The target was the bacterial ribonuclease VapC.

Target sequence: MNKFVLDASVVLAFLNREPGFETIAALLEEAAISAVNVAEAATKLADKGANRIQETIRELKLEIMDFDEHLAYRAAALRRATRKTGLSLGDRACLATAQKLGVPAVTADRKWAQLRLDVEIQVVR

Starting nanobody, numbered sequentially along the chain: QLQLVESGGGLVQAGGSMRLSCAASRNVFALTVGWHRQAPGKQRELVAKIFGRRIEYADSVKGRFTISRDNTKNTVYLQMNSLKVEDTAVYYCAALDFSDMEYYWGQGTQVTVSS

A model of the two together, with the target as the first chain:
Amino acid sequence: MNKFVLDASVVLAFLNREPGFETIAALLEEAAISAVNVAEAATKLADKGANRIQETIRELKLEIMDFDEHLAYRAAALRRATRKTGLSLGDRACLATAQKLGVPAVTADRKWAQLRLDVEIQVVR
Amino acid sequence: QLQLVESGGGLVQAGGSMRLSCAASRNVFALTVGWHRQAPGKQRELVAKIFGRRIEYADSVKGRFTISRDNTKNTVYLQMNSLKVEDTAVYYCAALDFSDMEYYWGQGTQVTVSS
Repeated sequence: MNKFVLDASVVLAFLNREPGFETIAALLEEAAISAVNVAEAATKLADKGANRIQETIRELKLEIMDFDEHLAYRAAALRRATRKTGLSLGDRACLATAQKLGVPAVTADRKWAQLRLDVEIQVVR
Repeated sequence: QLQLVESGGGLVQAGGSMRLSCAASRNVFALTVGWHRQAPGKQRELVAKIFGRRIEYADSVKGRFTISRDNTKNTVYLQMNSLKVEDTAVYYCAALDFSDMEYYWGQGTQVTVSS
């Protein structure tokens, strides 16, 4: 059973060994991620010229969650509460997936800390 | 640049036990670390790997071998029990470093199981 949903920033922070990445390594053991956020992370790795992207992401052993019609409308419903914070569709896909699973959303983006939503948000620094 | 050094190999009688060690030059908690082996005339095969608490074993060693990690020593172990002659091989430590997406290999350690 997954205890967290991660956004792309957490995955990238771990892969780039950003400060606090050791804490992220522990979260990966019990985490899910939206396929939208996988695409986001993989795209940024591809933009940097990285090799072995799919293999590397698979080795993280995250449960990858499909982004279906129900999640699409949940993500749309989050727009009003997140617009001024500037959350992308990918960010809202993460939040919608966390809402569906009933678990916290985890991000490395500090601006999520100002959000007041029905889903718990944890910011890793 | 990650360096891996295996130790603990040698000669052991069938039915016996042996523990291999793989010392890493960096924190093993944030790596996928595995043991592979290559018997004479055979292709190298995965034996076991560990990342965080997730562990995978080859079917041929399940119940006999245990992989573990000591983060304070940056070392990964392979405890091998109930050894069989067919476990005779060179055992290699390998790690995927997520930061550069490269695999690193040790030099290998010989394990010989005699009947």

All structures and changes in binding were computed predictions, and none was checked by experiment.

## Trial 1: position 51

Replacement of F with L at position 51, in the binder's CDR2 loop, was predicted to weaken binding. Neither design could be placed reliably on the target, so contacts offered no explanation. The starting design remained the baseline.

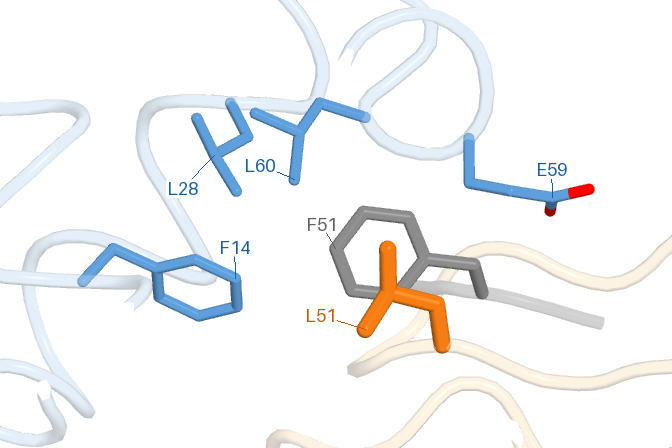
F to L at position 51, with the old side chain in gray, the new one in orange, and target F14, L28, E59 and L60 in blue. Throughout, dashed lines are the polar contacts of just the one model drawn; the discussion ignores those that don't recur across predictions.

## Trial 2: position 103

Y to H at position 103, in CDR3, was predicted to be damaging and was discarded. The binding mode stayed uncertain, leaving the effect of the smaller, more polar ring unexplained.

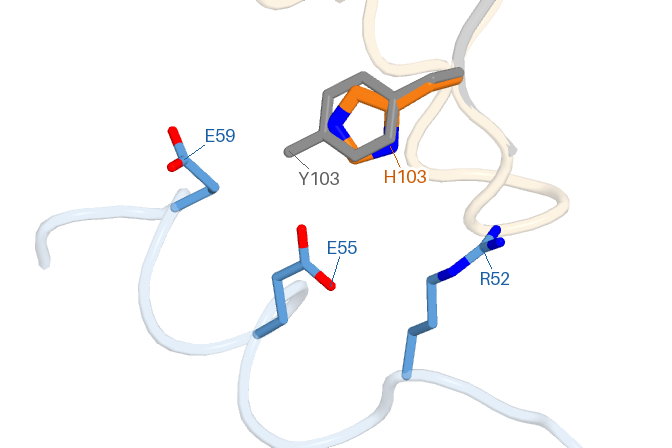
Y to H at position 103, with target R52, E55 and E59.

## Trial 3: positions 32 and 54

A variant combining T to Y at position 32 (CDR1) with R to Y at position 54 (CDR2) was expected to be a weaker binder. It gave no dependable model of the complex, and the effects of the two tyrosines could not be separated. Neither was kept.

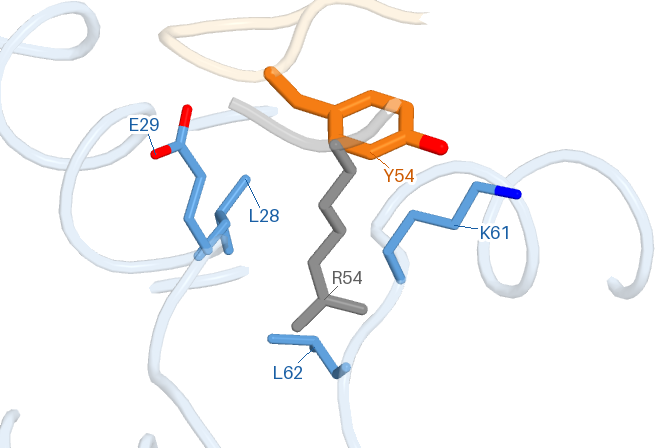
R to Y at position 54, with target L28, E29, K61 and L62.

## Trial 4: positions 53 and 56

R to N at position 53 and E to I at position 56, both in CDR2, were together predicted to diminish binding. Each removed a charge, but with the binder's placement still unresolved, neither could be singled out. The baseline was unchanged.

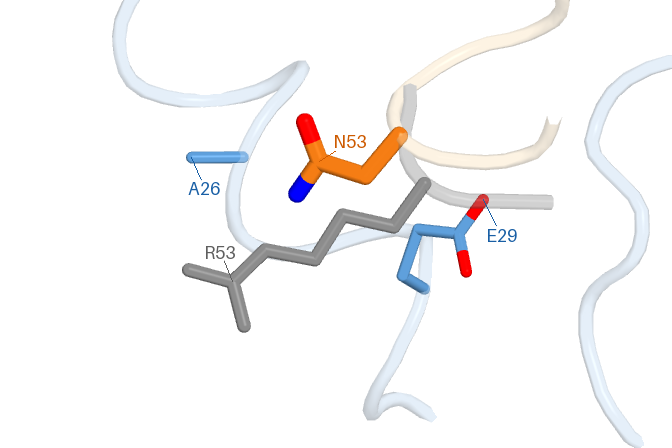
R to N at position 53, with target A26 and E29.

## Trial 5: position 52

G to L at position 52, in CDR2, was predicted to stabilize the complex. For the first time the binder took a well-defined position, with L52 resting against target A25 and E29. Glycine has no side chain to offer, so leucine probably supplied a nonpolar anchor on this helical surface, and it may also have restricted the loop's motion. This variant became the baseline.

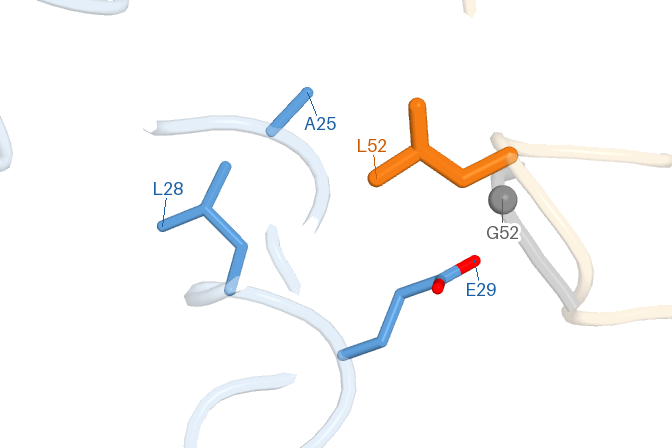
G to L at position 52, with target A25, L28 and E29.

## Trial 6: positions 27 and 101

N to S at position 27 (CDR1), made with M to A at position 101 (CDR3), was predicted to be advantageous. Position 27 had no persistent target contact in either form. M101 had lain against target L45, A50, N51 and T56, with a backbone hydrogen bond to target R52, whereas A101 touched only T56. Binder E102 also lost its salt bridge to target R52, while the backbone of binder S99 gained a hydrogen bond to target K48.

The smaller residue may have let CDR3 settle more comfortably, although neither replacement was tested alone. Both were carried forward.

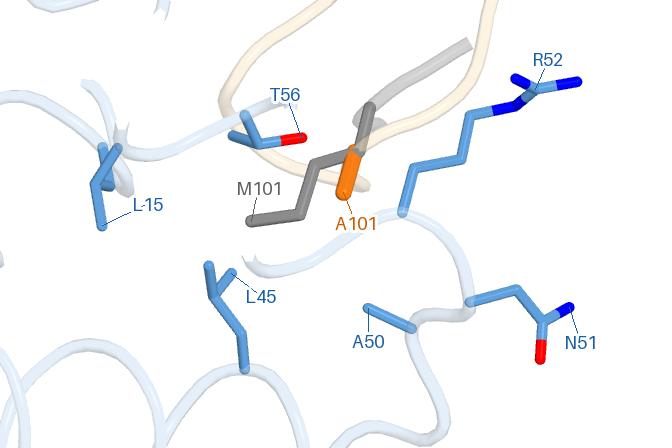
M to A at position 101, with target L45, A50, N51, R52 and T56.

## Trial 7: position 54

R to H at position 54, in CDR2, was predicted to strengthen binding. The arginine had hydrogen-bonded to the backbone of target L28, E29 and L60 and leaned on E29 and K61. Histidine retained only the K61 contact, so the contacts alone did not explain the gain. One possibility was that a compact, largely neutral ring suited the neighboring lysine better than a long, positive side chain. H54 entered the baseline.

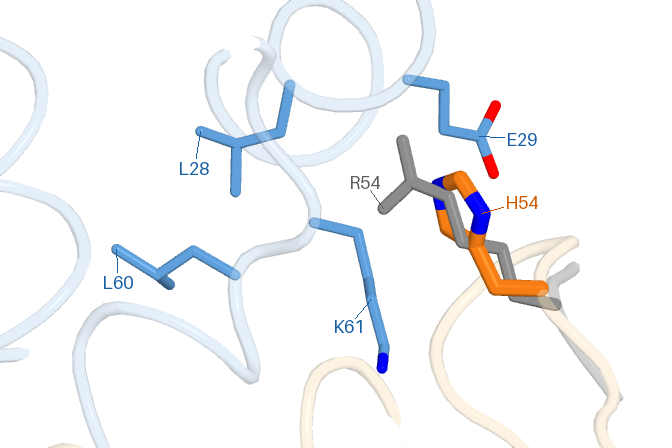
R to H at position 54, with target L28, E29, L60 and K61.

## Trial 8: position 51

F to H at position 51 was predicted to destabilize the complex severely. The phenyl ring had nestled against target F14, E59 and L60, and histidine exchanged that packing for a hydrogen bond to the E59 backbone. Nearby, binder L52 lost contact with target L28, and the backbone of binder R53 lost its hydrogen bond to target E29.

New hydrogen bonds from binder T32 to target E59 and from binder E102 to target N51 did not compensate. A polar ring was probably costly to bury beside these hydrophobic residues. F51 was retained.

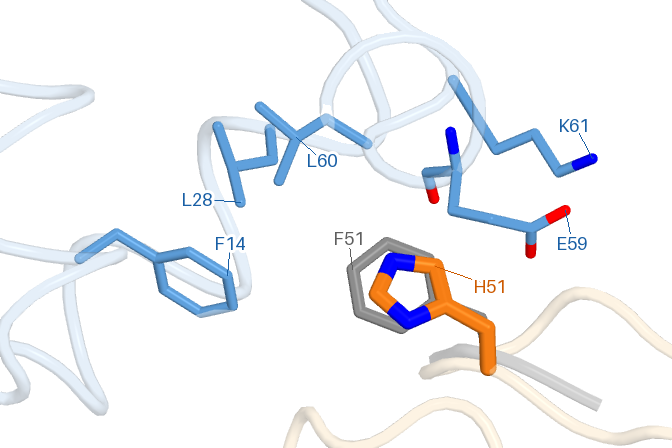
F to H at position 51, with target F14, L28, E59 and L60.

## Trial 9: positions 98 and 103

F to V at position 98 and Y to V at position 103, both in CDR3, were jointly predicted to be highly damaging. F98 had covered target F14, L15, T56, E59 and L60, while Y103 had lain along target R52 and E55 and hydrogen-bonded to the latter. With both valines, the binder could no longer be positioned reliably. The short branches presumably could not span the same surfaces, though the share of each replacement was unknown. Both were rejected.

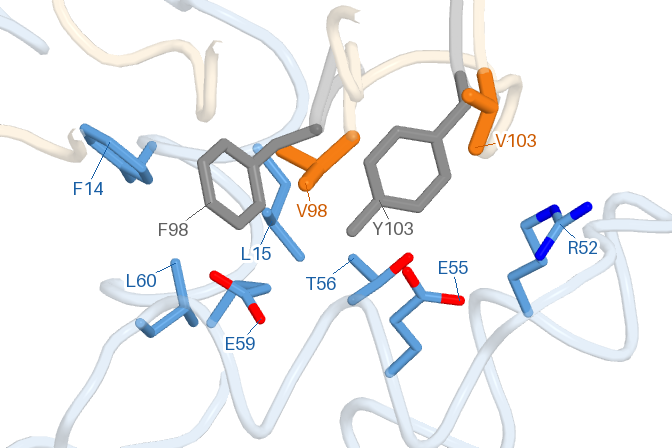
F to V at position 98 and Y to V at position 103, with target F14, L15, R52, E55, T56, E59 and L60.

## Trial 10: position 51

F to G at position 51 was predicted to be tolerated, with little change in binding. Glycine gave up the ring's packing against target F14, E59 and L60 and only grazed E59. Binder R26 and A30 gained contacts with target R17, and binder K49 no longer sat near the like charge of target K61. Binder A30 and L52, however, lost contact with target F14 and A25, respectively.

These adjustments may have offset the missing ring, suggesting that a vacancy here cost less than an ill-matched side chain. The baseline kept F51.

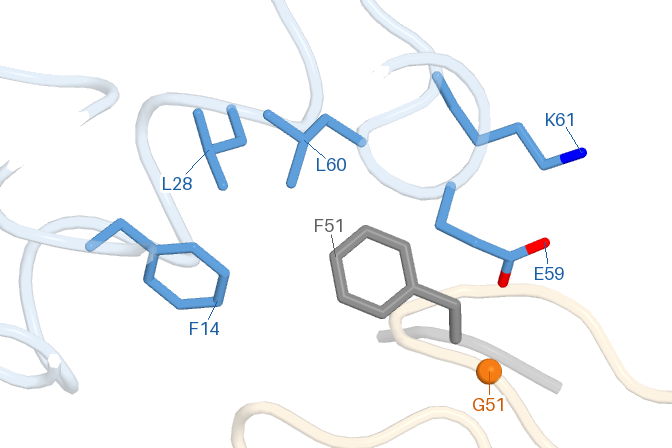
F to G at position 51, with target F14, E59, L60 and K61.

## Trial 11: position 56

E to D at position 56, in CDR2, was predicted to leave binding about the same. Both acids formed a salt bridge with target K61, whose flexible side chain could probably accommodate the shorter reach of aspartate. The replacement was not adopted.

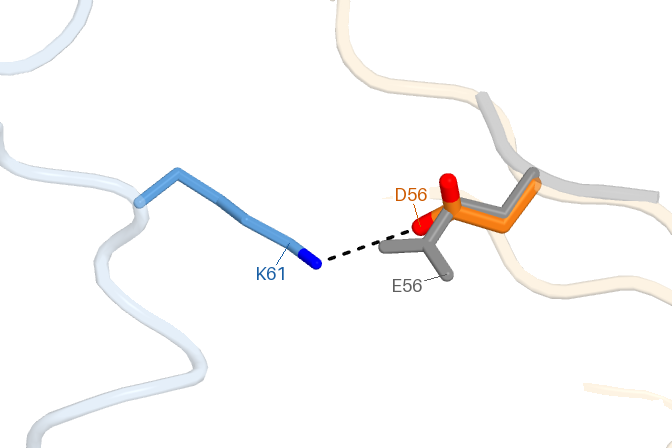
E to D at position 56, with target K61.

## Trial 12: position 32

T to V at position 32, in CDR1, was predicted to boost binding. Threonine had only brushed target E59, whereas valine packed against it. The two residues have similar shapes, but valine carries a methyl in place of the hydroxyl, which likely made a better partner for the hydrocarbon stem of the glutamate. V32 joined the baseline.

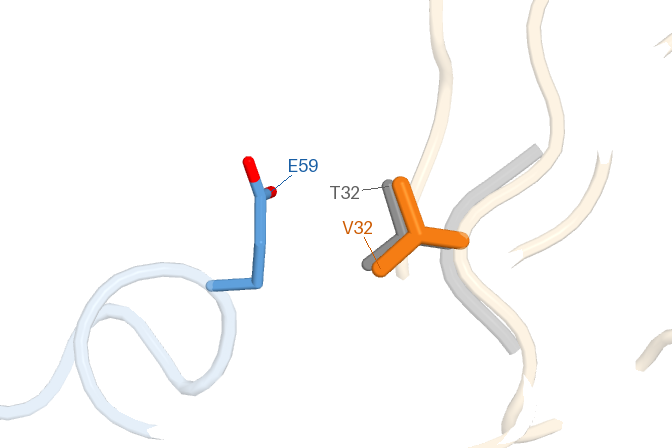
T to V at position 32, with target E59.

## Trial 13: position 96

With L to P at position 96, in CDR3, the design was expected to be a much weaker binder. Leucine had rested on target E59, but proline made no lasting contact. Binder D97 lost its salt bridge to target R17, and binder F98 lost its packing on target F14 and E59. New contacts from binder F29 to target R17 and binder A101 to target A50 were insufficient. Proline's constrained backbone probably distorted the adjoining loop, and L96 stayed.

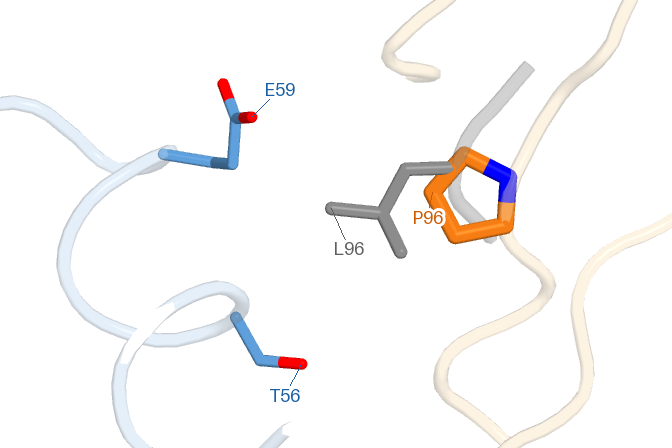
L to P at position 96, with target T56 and E59.

## Trial 14: position 31

L to I at position 31, in CDR1, was predicted to be essentially neutral. Both isomers made only glancing contact with target R17, although binder F29 gained packing against target F21. Branching seemed to matter little at this peripheral site, and the baseline was left as it was.

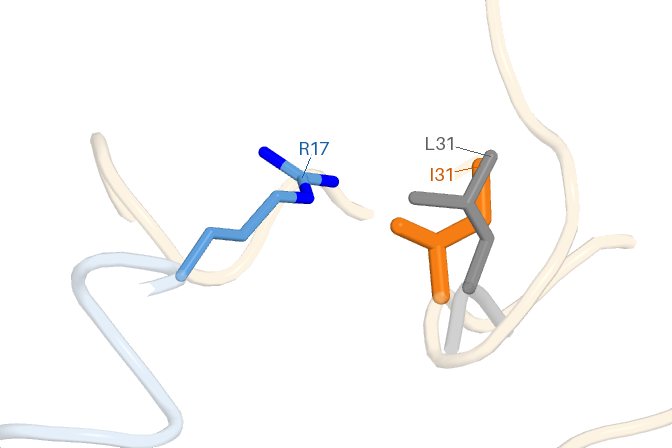
L to I at position 31, with target R17.

## Trial 15: position 49

K to Y at position 49, in CDR2, was predicted to diminish binding sharply. Lysine had formed a salt bridge with target E59 while lying near the positive target K61. Tyrosine packed against K61 and hydrogen-bonded to it, but gave up the salt bridge. Binder F51 shifted from target E59 to K61, binder R53 lost its hydrogen bond to the target E29 backbone, and binder D97 no longer paired with target R17.

Pairing with E59 thus appeared more valuable than relieving the repulsion from K61. K49 was kept.

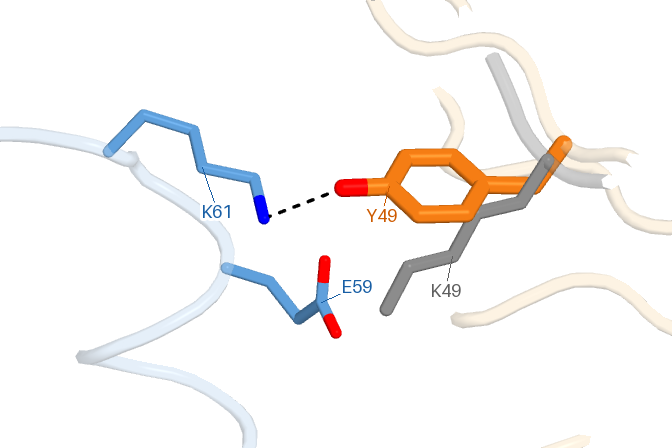
K to Y at position 49, with target E59 and K61.

## Trial 16: position 101

A to Y at position 101 was predicted to weaken binding greatly. Tyrosine reached target L45 and A50 instead of T56, and the backbone hydrogen bond from binder S99 to target K48 disappeared, although binder F29 gained one to target R17. Methionine had likewise touched L45 and A50 in a design lacking the S99 bond, suggesting that bulk here displaced the loop. The baseline retained A101.

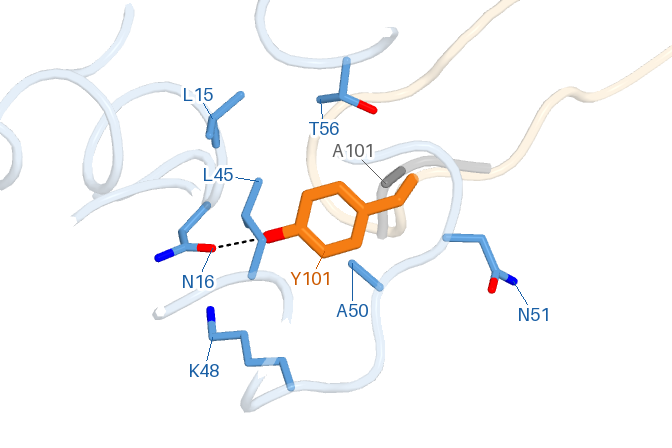
A to Y at position 101, with target L45, K48, A50 and T56.

## Trial 17: positions 29 and 98

F to R at position 29 (CDR1), combined with F to A at position 98 (CDR3), was predicted to destabilize the complex markedly. R29 kept the phenylalanine's contact with target E22 but not A25. A98 merely skimmed target L15, L45 and T56, where F98 had packed broadly. Binder L52 and R53 also lost interactions with target E29, while binder A101 and E102 gained some with target R52 and N51, respectively.

Reduced aromatic packing was a plausible cause, but it could not be assigned to either position alone. The pair was discarded.

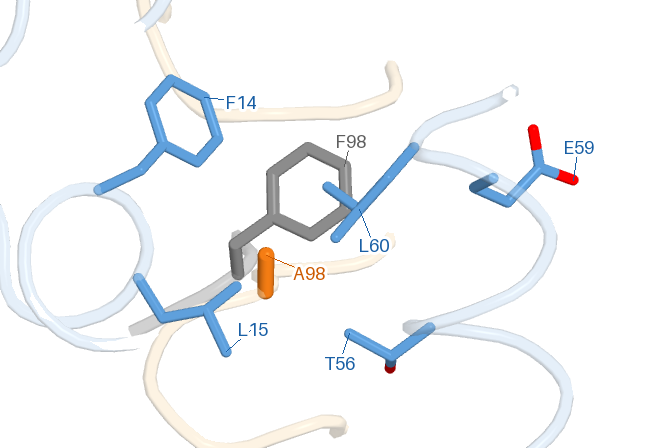
F to A at position 98, with target F14, L15, T56, E59 and L60.

## Trial 18: position 53

R to T at position 53 was predicted to be tolerated, without a clear gain. Both residues lay against target E29 and hydrogen-bonded to it through their own backbone. Threonine bonded to the E29 side chain where arginine had bonded to its backbone, and binder F29 picked up contact with target F21. The preserved hold on E29 probably accounted for the similar result. R53 remained.

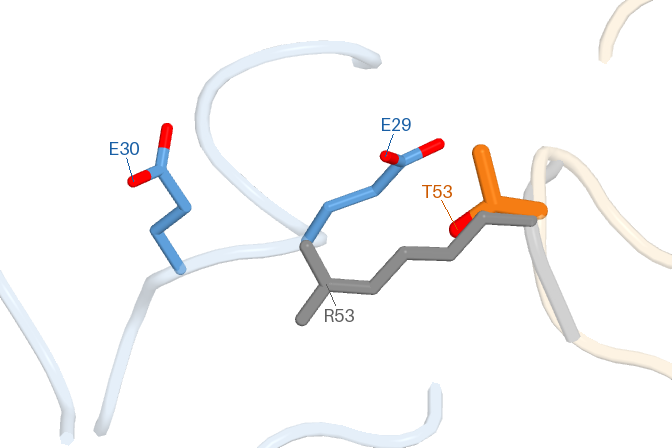
R to T at position 53, with target E29 and E30.

## Final design and target preferences

The best design was the baseline established in trial 12, which was expected to be a far stronger binder than the start and had a confidently modeled interface. It carried N to S at position 27, T to V at position 32, G to L at position 52, R to H at position 54 and M to A at position 101.

Final sequence: QLQLVESGGGLVQAGGSMRLSCAASRSVFALVVGWHRQAPGKQRELVAKIFLRHIEYADSVKGRFTISRDNTKNTVYLQMNSLKVEDTAVYYCAALDFSDAEYYWGQGTQVTVSS

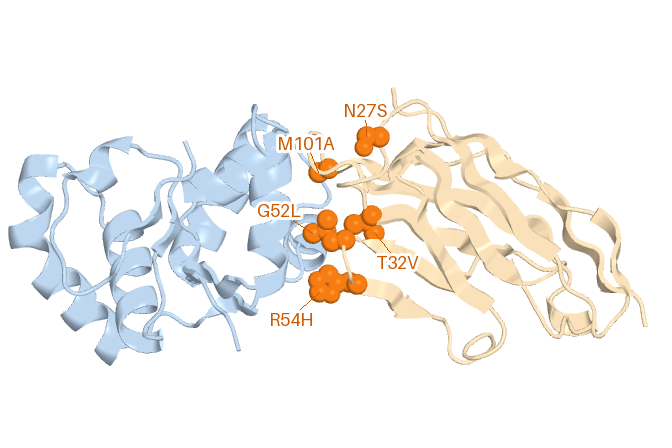
The whole final complex, with the target in pale blue, the binder in pale orange, and side chains that differ from the start as orange spheres.

The predictions favored nonpolar packing across the target's helices: leucine at binder position 52 against target A25, L28 and E29, and V32 and L96 against target E59. They also favored keeping the binder's aromatic residues, with F98 on the target patch around F14, L15 and L60, F29 on E22 and A25, and Y103 along R52 and E55, although positions 29 and 98 were changed only in paired replacements. Salt bridges complemented this packing, linking binder K49, D97 and E102 to target E59, R17 and R52, respectively. Compact residues were preferred at position 54 (histidine) and position 101 (alanine), while positions 31, 53 and 56 accepted replacements that preserved their contacts.

The predictions disfavored proline at position 96, bulk at position 101, exchanging K49 for tyrosine, and stripping aromatic rings from CDR3. At position 51 they accepted phenylalanine or glycine but disfavored histidine and, in the starting design, leucine. Overall, a new hydrogen bond or a longer reach did not improve predicted binding when it came at the expense of the contacts made by neighboring residues.